# Mutating a nanobody against a pseudouridine synthase PUA domain

The target is the PUA domain of the probable tRNA pseudouridine synthase B from *Thermoplasma volcanium*.

Target sequence: YPKIVAKKSAVENIAHGSDLYVGGVKLIDGNFQKGDRVCVLSEDNELLGTGIARCDSSNLFMKVVDFDHIFVEAKHG

Starting nanobody, numbered sequentially along the chain: QVQLVETGGGLVQPGGSLRLSCTASGFTEKTLNLYWVRQAPGKGLEWLSGINVADGSTSYARSVKGRFTISRDNAKNTLYLQMNSLQPDDTAVYFCVKVVYNPSTNIYRLYWGQGTQVTVSS

Here is the predicted structure of the unmutated complex.
Amino acid sequence: YPKIVAKKSAVENIAHGSDLYVGGVKLIDGNFQKGDRVCVLSEDNELLGTGIARCDSSNLFMKVVDFDHIFVEAKHG
Amino acid sequence: QVQLVETGGGLVQPGGSLRLSCTASGFTEKTLNLYWVRQAPGKGLEWLSGINVADGSTSYARSVKGRFTISRDNAKNTLYLQMNSLQPDDTAVYFCVKVVYNPSTNIYRLYWGQGTQVTVSS
């Protein structure tokens, strides 16, 4: 799958069930179109989740990934 | 080196207007998107508006739609944000963002300016 690297600032939001928005993207390795399956990594290359792209990699726009699986645990709070 | 420089911020009264500018220099990679994003004190980043370079289409967050207008001047490598009807909760640091693409590595990369402060207060 194409890889999207999320900023550190987005990791906790993802852990609490938030989707990935443009402001949380650091870089994209690979190409995708809206509807493609993508994976989202931390800056340390750890898998945060997988989901469906909501825009093309060449035209990032508001919501980028709609997660269907999240692998990072939210802290108890 | 690559550089994005925002200007046009400042202090304005509620109901006032400002025009922000963002000038790009030193980029050799293909530009795909240009955005405005802001960060209010103690808050996260909020995406505001964007231009798709390929087709010129524009988009806006609901919080600013109808009040803010994004535009650009390709000859000057400058992105603009016209902000009207400003309110105290528009107070933030405003950043421009450029998305570029390197076909040799197949990597999309986001570049951020230093930001310009906008303060809306009486």
């Amino acid at each position: 799958y194409p890889k999207i690297v999320a900023k550190k600032s987005a990791v906790e939001n993802i852990a609490h069930g938030s989707d990935l928005y443009v402001g949380g993207v650091k870089l994209i390795d690979g190409n995708f179109q809206k509807g493609d399956r993508v994976c989202v990594l931390s800056e340390d290359n750890e898998l945060l989740g997988t989901g469906i792209a909501r825009c093309d990699s060449s035209n990032l726009f508001m919501k980028v990934v709609d997660f269907d699986h999240i692998f990072v645990e939210a802290k108890h709070g | 080196q690559v550089q994005l420089v925002e200007t046009g911020g400042g202090l304005v009264q509620p109901g006032g207007s400002l025009r922000l500018s963002c000038t790009a220099s030193g980029f050799t990679e293909k530009t795909l998107n240009l955005y405005w994003v802001r960060q209010a004190p103690g808050k996260g980043l909020e995406w505001l508006s964007g231009i798709n370079v390929a087709d010129g289409s524009t988009s806006y967050a609901r919080s600013v739609k109808g009040r803010f207008t994004i535009s650009r001047d390709n000859a000057k490598n400058t992105l603009y944000l016209q902000m009207n009807s400003l309110q105290p909760d528009d107070t933030a640091v405003y950043f421009c963002v450029k998305v570029v693409y390197n076909p040799s590595t197949n990597i999309y990369r986001l570049y951020w300016g230093q930001g310009t402060q906008v303060t809306v207060s009486s």

All structures and binding effects here are model predictions, so experiments might show something different.

## Asn33 to Gly and Val99 to Gln

The first candidate changes two nanobody residues. Asn33 in CDR1 grazes the target's Ser58, Asn59 and Leu60, while Val99 in CDR3 just reaches that same leucine.

Placed in the starting design, the pair leaves predicted binding where it was, so the start remains the incumbent. Gln99 packs against target Leu60 and hydrogen-bonds to the Ser57 backbone, but Gly33 makes no lasting contact. A gain and a loss may be cancelling out.

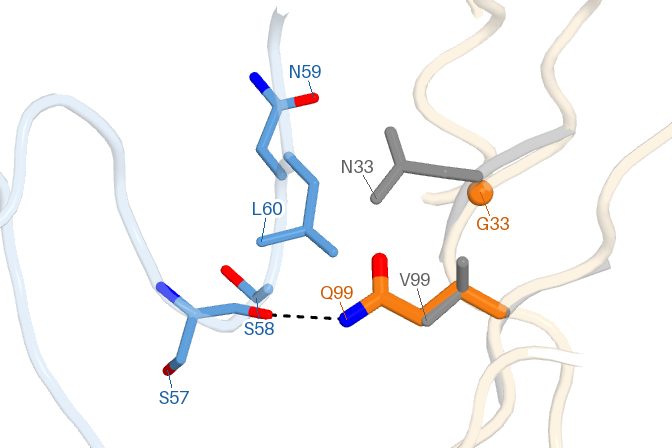
Val99 to Gln and Asn33 to Gly, with old side chains in gray, new ones in orange and target Ser57 through Leu60 in blue. Throughout, dashed lines are the polar contacts of just the one model drawn; some don't hold up in repeat predictions, and the text doesn't count them.

## Asn52 to Tyr

Asn52 in CDR2 forms a hydrogen bond with the target's Asn59. With tyrosine in its place, predicted affinity goes up, and this candidate becomes the incumbent.

Tyr52 trades the hydrogen bond for packing against the same residue. In this background, a broad ring may be worth more than a polar contact that competes with water.

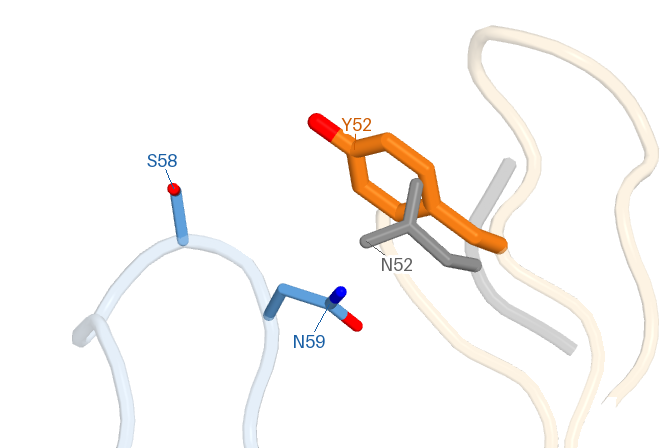
Asn52 to Tyr beside target Ser58 and Asn59.

## Tyr101 to Thr

Tyr101 in CDR3 only brushes the target's Asn31. Relative to the incumbent, swapping it for the smaller threonine is predicted to be highly detrimental, and the mutation is dropped.

The candidate has no reliable bound pose. Losing such a faint contact does not explain so large an effect.

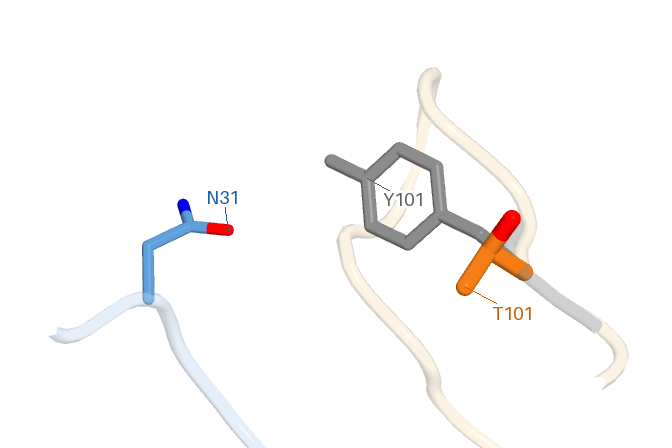
Tyr101 to Thr, overlaid on the incumbent's pose near target Asn31.

## Asn106 to Arg

Asn106 in CDR3 hydrogen-bonds to the target's Asn31 and pairs backbone to backbone with Gly30. When arginine is introduced, the modelled complex is far weaker, so Asn106 stays.

No dependable binding arrangement emerges. This incumbent may accommodate a long, charged side chain poorly, though there are no contacts to confirm that.

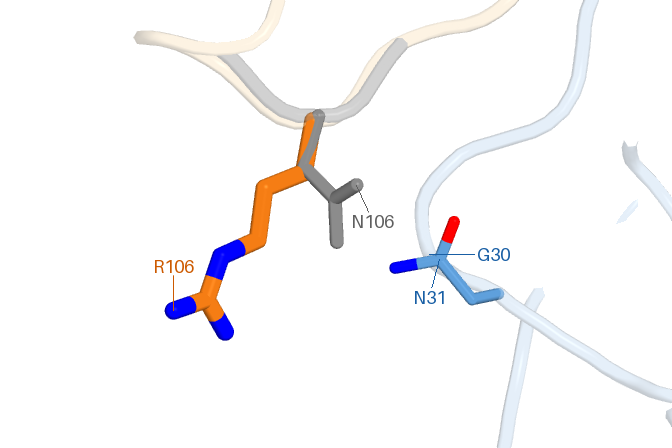
Asn106 to Arg next to target Gly30 and Asn31.

## Tyr52 to Asn and Asn106 to His

This candidate removes the Tyr52 ring from target Asn59 and puts histidine where Asn106 bonds to target Gly30 and Asn31. Honestly, the prediction looks like a big step backward, and neither mutation is kept.

Asn52 recovers its hydrogen bond, while His106 holds the Gly30 backbone but loses Asn31. Undoing the earlier gain at position 52 probably contributes, so histidine cannot take all the blame.

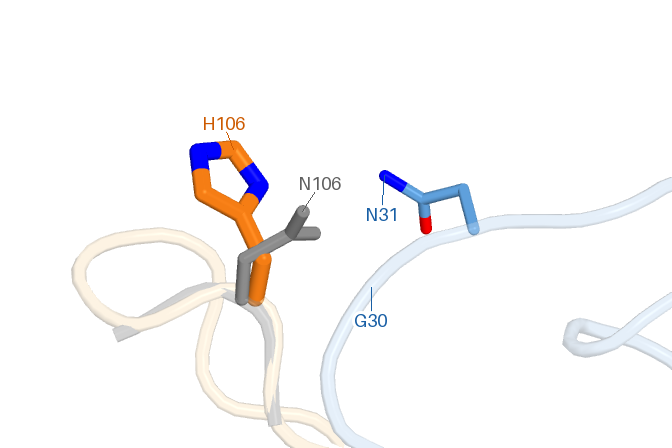
Asn106 to His with target Gly30 and Asn31.

## Tyr101 to Phe

Phenylalanine removes only the hydroxyl from Tyr101, which lightly touches target Asn31. Placed in the incumbent, it shifts predicted binding sharply for the worse and is set aside.

The nanobody cannot be positioned with confidence. As with threonine, the old residue's contacts offer no clear explanation.

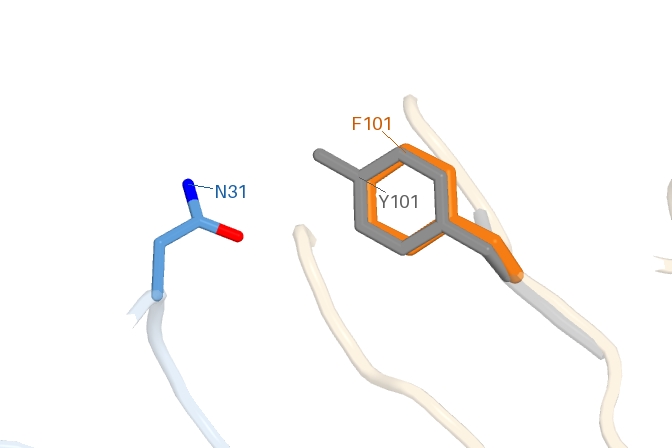
Tyr101 to Phe beside target Asn31.

## Leu32 to Thr and Val99 to Leu

Leu32 in CDR1 rests against the target's Ser58, and Val99 scarcely reaches target Leu60. With both mutations, computed affinity rises, making this the new incumbent.

Thr32 hydrogen-bonds to the Ser58 backbone, Leu99 packs against Leu60, and the binder's Asn106 settles against target Gly30. Meanwhile, the binder's Tyr35 and Trp47 lose target Val22, and its Leu110 loses a backbone bond to target Lys26. A polar group facing backbone and a longer hydrophobe facing leucine both make chemical sense, but neither is tested alone.

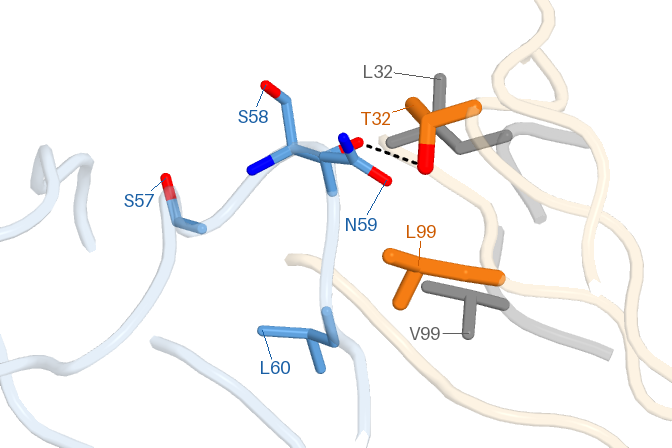
Val99 to Leu and Leu32 to Thr along target Ser57 through Leu60.

## Asn106 to Arg, with Thr32 and Leu99 in place

Asn106 now packs against target Gly30 as well as bonding to it and to Asn31. Relative to this incumbent, arginine is predicted to be neutral, and it is not adopted.

Arg106 retains just the backbone bond to Gly30, which apparently suffices here. The same mutation is very costly in the previous incumbent, suggesting that the changes at 32 and 99 make the interface more forgiving.

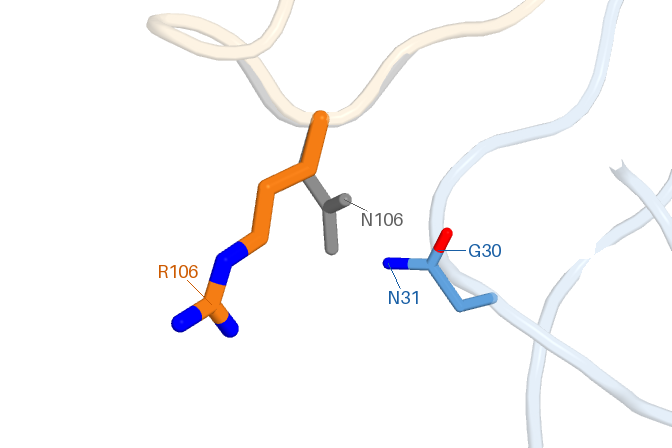
Asn106 to Arg facing target Gly30 and Asn31.

## Tyr108 to Gly

Tyr108 in CDR3 nestles among the target's Ile28, Asn31, Ser57 and Ser58. It hydrogen-bonds to Asn31 and Ser57, and its backbone pairs with that of Ile28. When glycine is introduced, the predicted complex is weaker, so tyrosine stays.

Gly108 keeps only the backbone bond. The binder's Tyr101 picks up target Gly30 and Ser57, but its Asn106 loses Asn31 and its Ile107 loses Leu27. These rearrangements seem unable to replace a ring that both fills space and supplies hydrogen bonds.

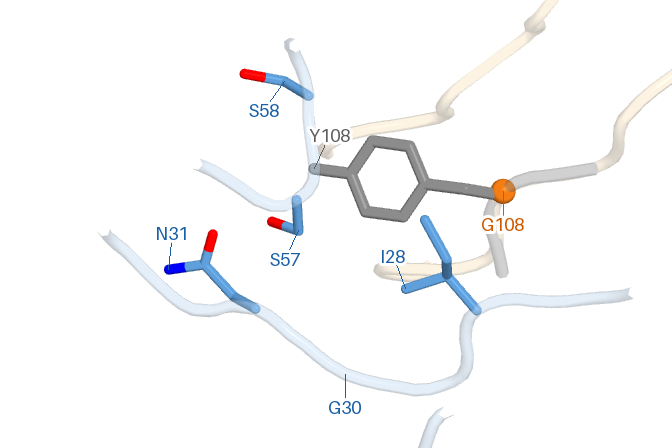
Tyr108 to Gly among target Ile28, Gly30, Asn31, Ser57 and Ser58.

## Tyr108 to Gln

Glutamine offers a flexible, polar side chain where Tyr108 meets target Ile28, Asn31, Ser57 and Ser58. Frankly, this mutant looks like a major setback in the prediction, and the incumbent stands.

No convincing pose is found. Hydrogen-bonding ability alone appears to be no substitute for tyrosine, though it is unclear why glutamine costs more than glycine.

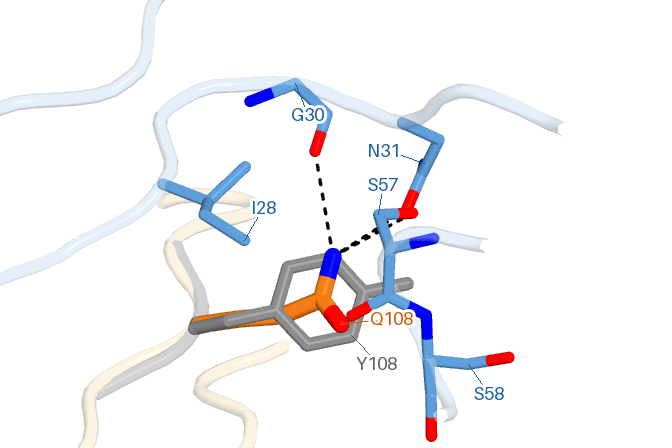
Tyr108 to Gln with target Ile28, Gly30, Asn31, Ser57 and Ser58.

## Asn33 to Thr and Ile107 to Trp

In the incumbent, Asn33 packs against and hydrogen-bonds to target Asn59, while Ile107 in CDR3 leans on target Leu27. Together, the two mutations leave predicted binding about where it was, and neither is carried forward.

Thr33 bonds to Asn59 and the Ser58 backbone, and Trp107 covers both Leu27 and Asp29 on the target. Among other shifts, the binder's Trp47 exchanges target Met62 for Val22. New contacts do not necessarily add up to a better design.

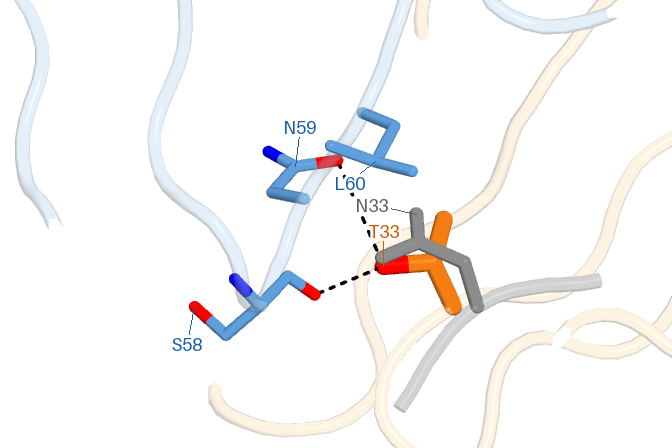
Asn33 to Thr beside target Ser58, Asn59 and Leu60.

## Leu99 to Gly

Leu99 sits against the target's Leu60, and glycine removes that side chain entirely. Predicted affinity falls steeply, so leucine is retained.

The candidate lacks a trustworthy pose. Glycine probably leaves a hydrophobic gap and loosens the base of CDR3, where valine, glutamine and leucine all provide some bulk.

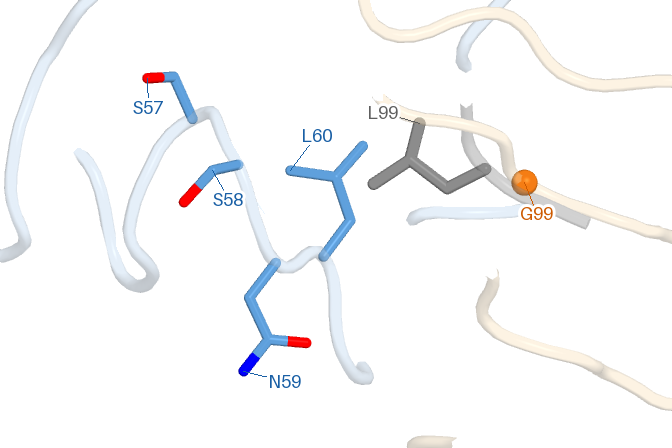
Leu99 to Gly opposite target Ser57 through Leu60.

## Tyr101 to Phe, with Thr32 and Leu99 in place

Tyr101 still makes only glancing contact with target Asn31. Against the current incumbent, phenylalanine is expected to be neutral for binding, and Tyr101 remains.

Phe101 grazes Asn31 in the same way, while the binder's Asn106 stops packing against target Gly30. The hydroxyl seems dispensable here despite the earlier large penalty, another sign that a mutation's effect depends on its background.

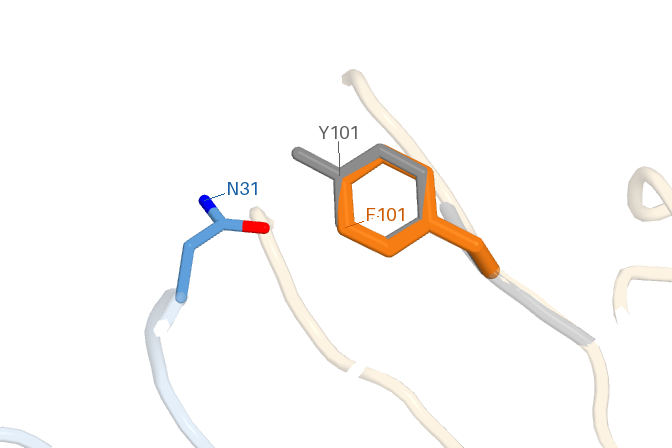
Tyr101 to Phe near target Asn31.

## Tyr52 to Ala

The ring of Tyr52 lies against the target's Asn59. When alanine is introduced, the modelled complex is about as tight as before, and the incumbent is unchanged.

Ala52 has no persistent target contact, but the binder's Thr32 gains packing against target Ser58. The ring that helps the starting design may matter less once Thr32 and Leu99 hold the same target loop.

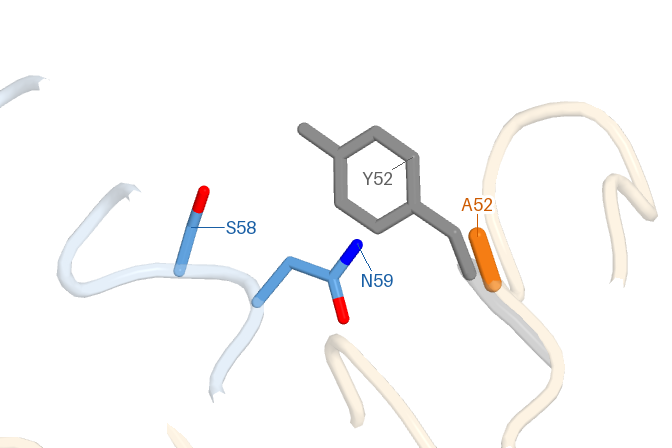
Tyr52 to Ala alongside target Ser58 and Asn59.

## Tyr35 to Leu

Tyr35 in CDR1 packs against the target's Leu60 and hydrogen-bonds to its backbone. Leucine is smaller and has no hydroxyl. Honestly, the mutant looks like a large improvement in predicted binding, and it takes over as incumbent.

Leu35 itself only skims target Val22 and Leu60, but its neighbors do more. The binder's Asn33 now bonds to the Leu60 backbone, and Thr32 and Tyr52 both pack against target Ser58. Removing the bulky ring plausibly lets this target loop settle more snugly against CDR1 and CDR2.

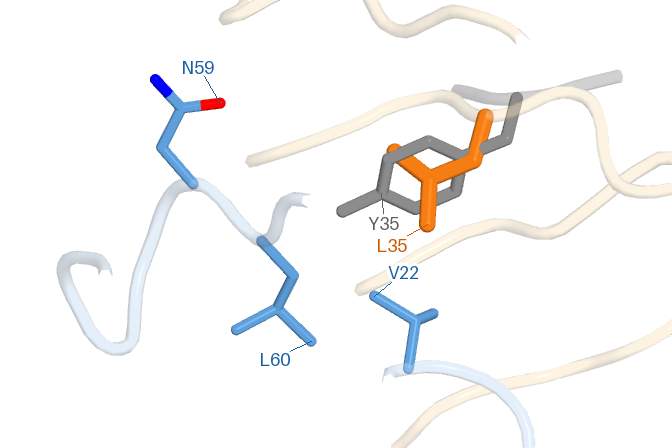
Tyr35 to Leu near target Val22, Asn59 and Leu60.

## Asn106 to Arg and Tyr108 to Ile

Asn106 engages target Gly30 and Asn31, while Tyr108 bridges target Ile28, Asn31, Ser57 and Ser58. Placed in the incumbent, the two mutations shift predicted binding very unfavorably, and both are discarded.

Arg106 merely brushes Ile28 and Gly30. Ile108 keeps the backbone bond and packs against both serines, but makes no side-chain hydrogen bonds. Losing tyrosine is a plausible cause, given the other results at 108, although arginine may contribute too.

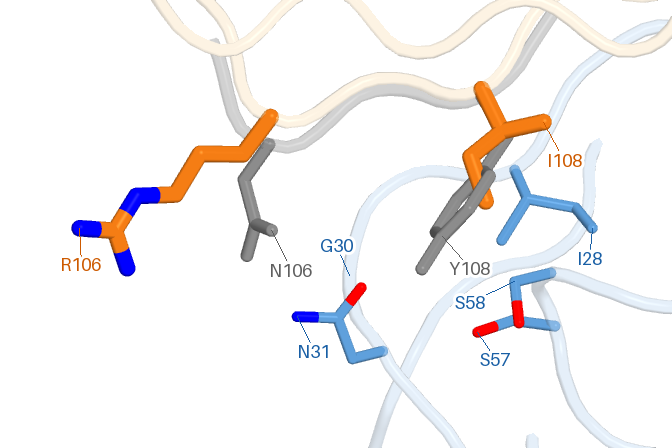
Tyr108 to Ile and Asn106 to Arg among target Ile28, Gly30, Asn31, Ser57 and Ser58.

## Asn106 to Gln

Glutamine lengthens Asn106 by one carbon where it meets target Gly30 and Asn31. Computed affinity stays flat, so asparagine is kept.

Gln106 preserves only the backbone bond to Gly30, while the binder's Tyr101 gains a hydrogen bond to Asn31. That handoff may offset the lost contacts.

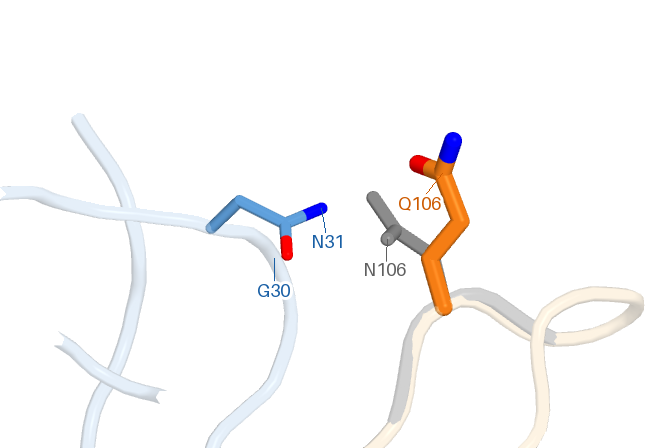
Asn106 to Gln beside target Gly30 and Asn31.

## Leu110 to Asp

Leu110 in CDR3 packs against the target's Val25 and Leu60. Relative to the incumbent, aspartate is predicted to be severely detrimental, and it is rejected.

No bound pose can be assigned reliably. A likely reason is that aspartate removes hydrophobic packing and puts a charge against nonpolar side chains that cannot compensate for its lost water.

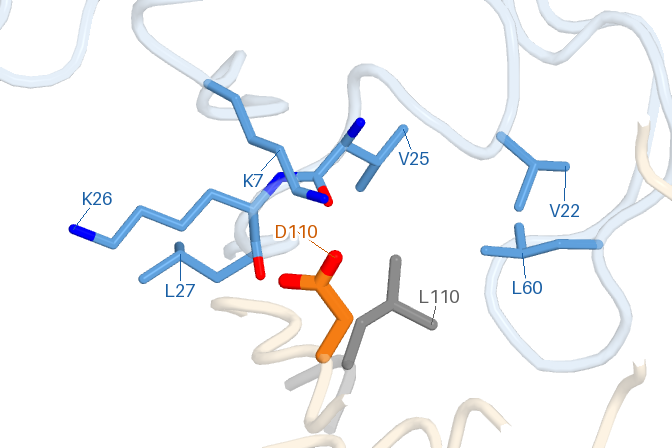
Leu110 to Asp, overlaid on the incumbent's pose with target residues including Val22, Val25, Lys26 and Leu60.

## Tyr101 to Leu and Asn106 to Tyr

Both positions face target Asn31: Tyr101 grazes it, and Asn106 bonds to it and to Gly30. When the two mutations are introduced, the predicted complex is much weaker, and the incumbent holds.

The candidate has no well-defined pose. Either mutation could disturb the shape of CDR3, and their effects cannot be separated.

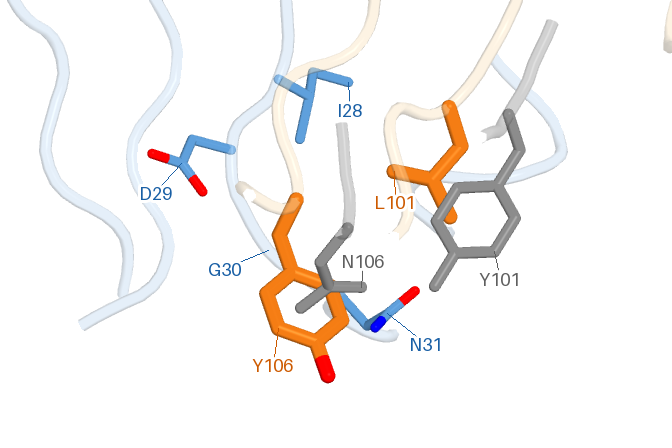
Asn106 to Tyr and Tyr101 to Leu, overlaid on the incumbent's pose beside target Ile28 through Asn31.

## The resulting design

The best design overall carries Leu32 to Thr, Tyr35 to Leu, Asn52 to Tyr and Val99 to Leu. Its interface is modelled with confidence, and its predicted binding is far better than the start's.

Final sequence: QVQLVETGGGLVQPGGSLRLSCTASGFTEKTTNLLWVRQAPGKGLEWLSGIYVADGSTSYARSVKGRFTISRDNAKNTLYLQMNSLQPDDTAVYFCVKLVYNPSTNIYRLYWGQGTQVTVSS

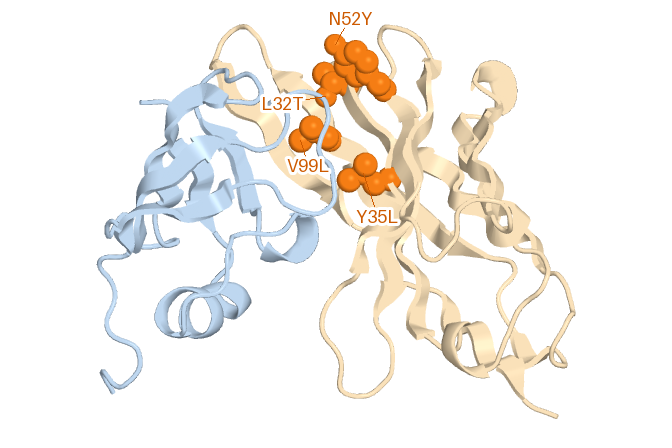
The whole final complex, with the target in pale blue, the nanobody in pale orange and the side chains that differ from the start as orange spheres.

## What this target wants from a binder

The predictions favor hydrophobic side chains around the target's Leu60 and Val25, supplied by the binder's Leu99 and Leu110. They also favor tyrosine at binder position 108, whose ring and hydroxyl span the target's Asn31 and Ser57 loops. Backbone bonds from positions 106 and 108 tie CDR3 to target Gly30 and Ile28, and framework Trp47 lies against target Phe61 and Met62.

Along the target loop from Ser58 to Leu60, the preferred arrangement has small polar residues at binder positions 32 and 33 and leucine in place of tyrosine at 35. Thr32 is only ever tested together with Leu99, so they share the credit. Tyr52 helps the starting design, though alanine does about as well in a later one.

The predictions argue against glycine at 99, a negative charge at 110, and glycine or glutamine at 108. Tyr101 and Asn106 are safest left alone: some substitutions are tolerated in later incumbents, but none of those tried improves predicted binding.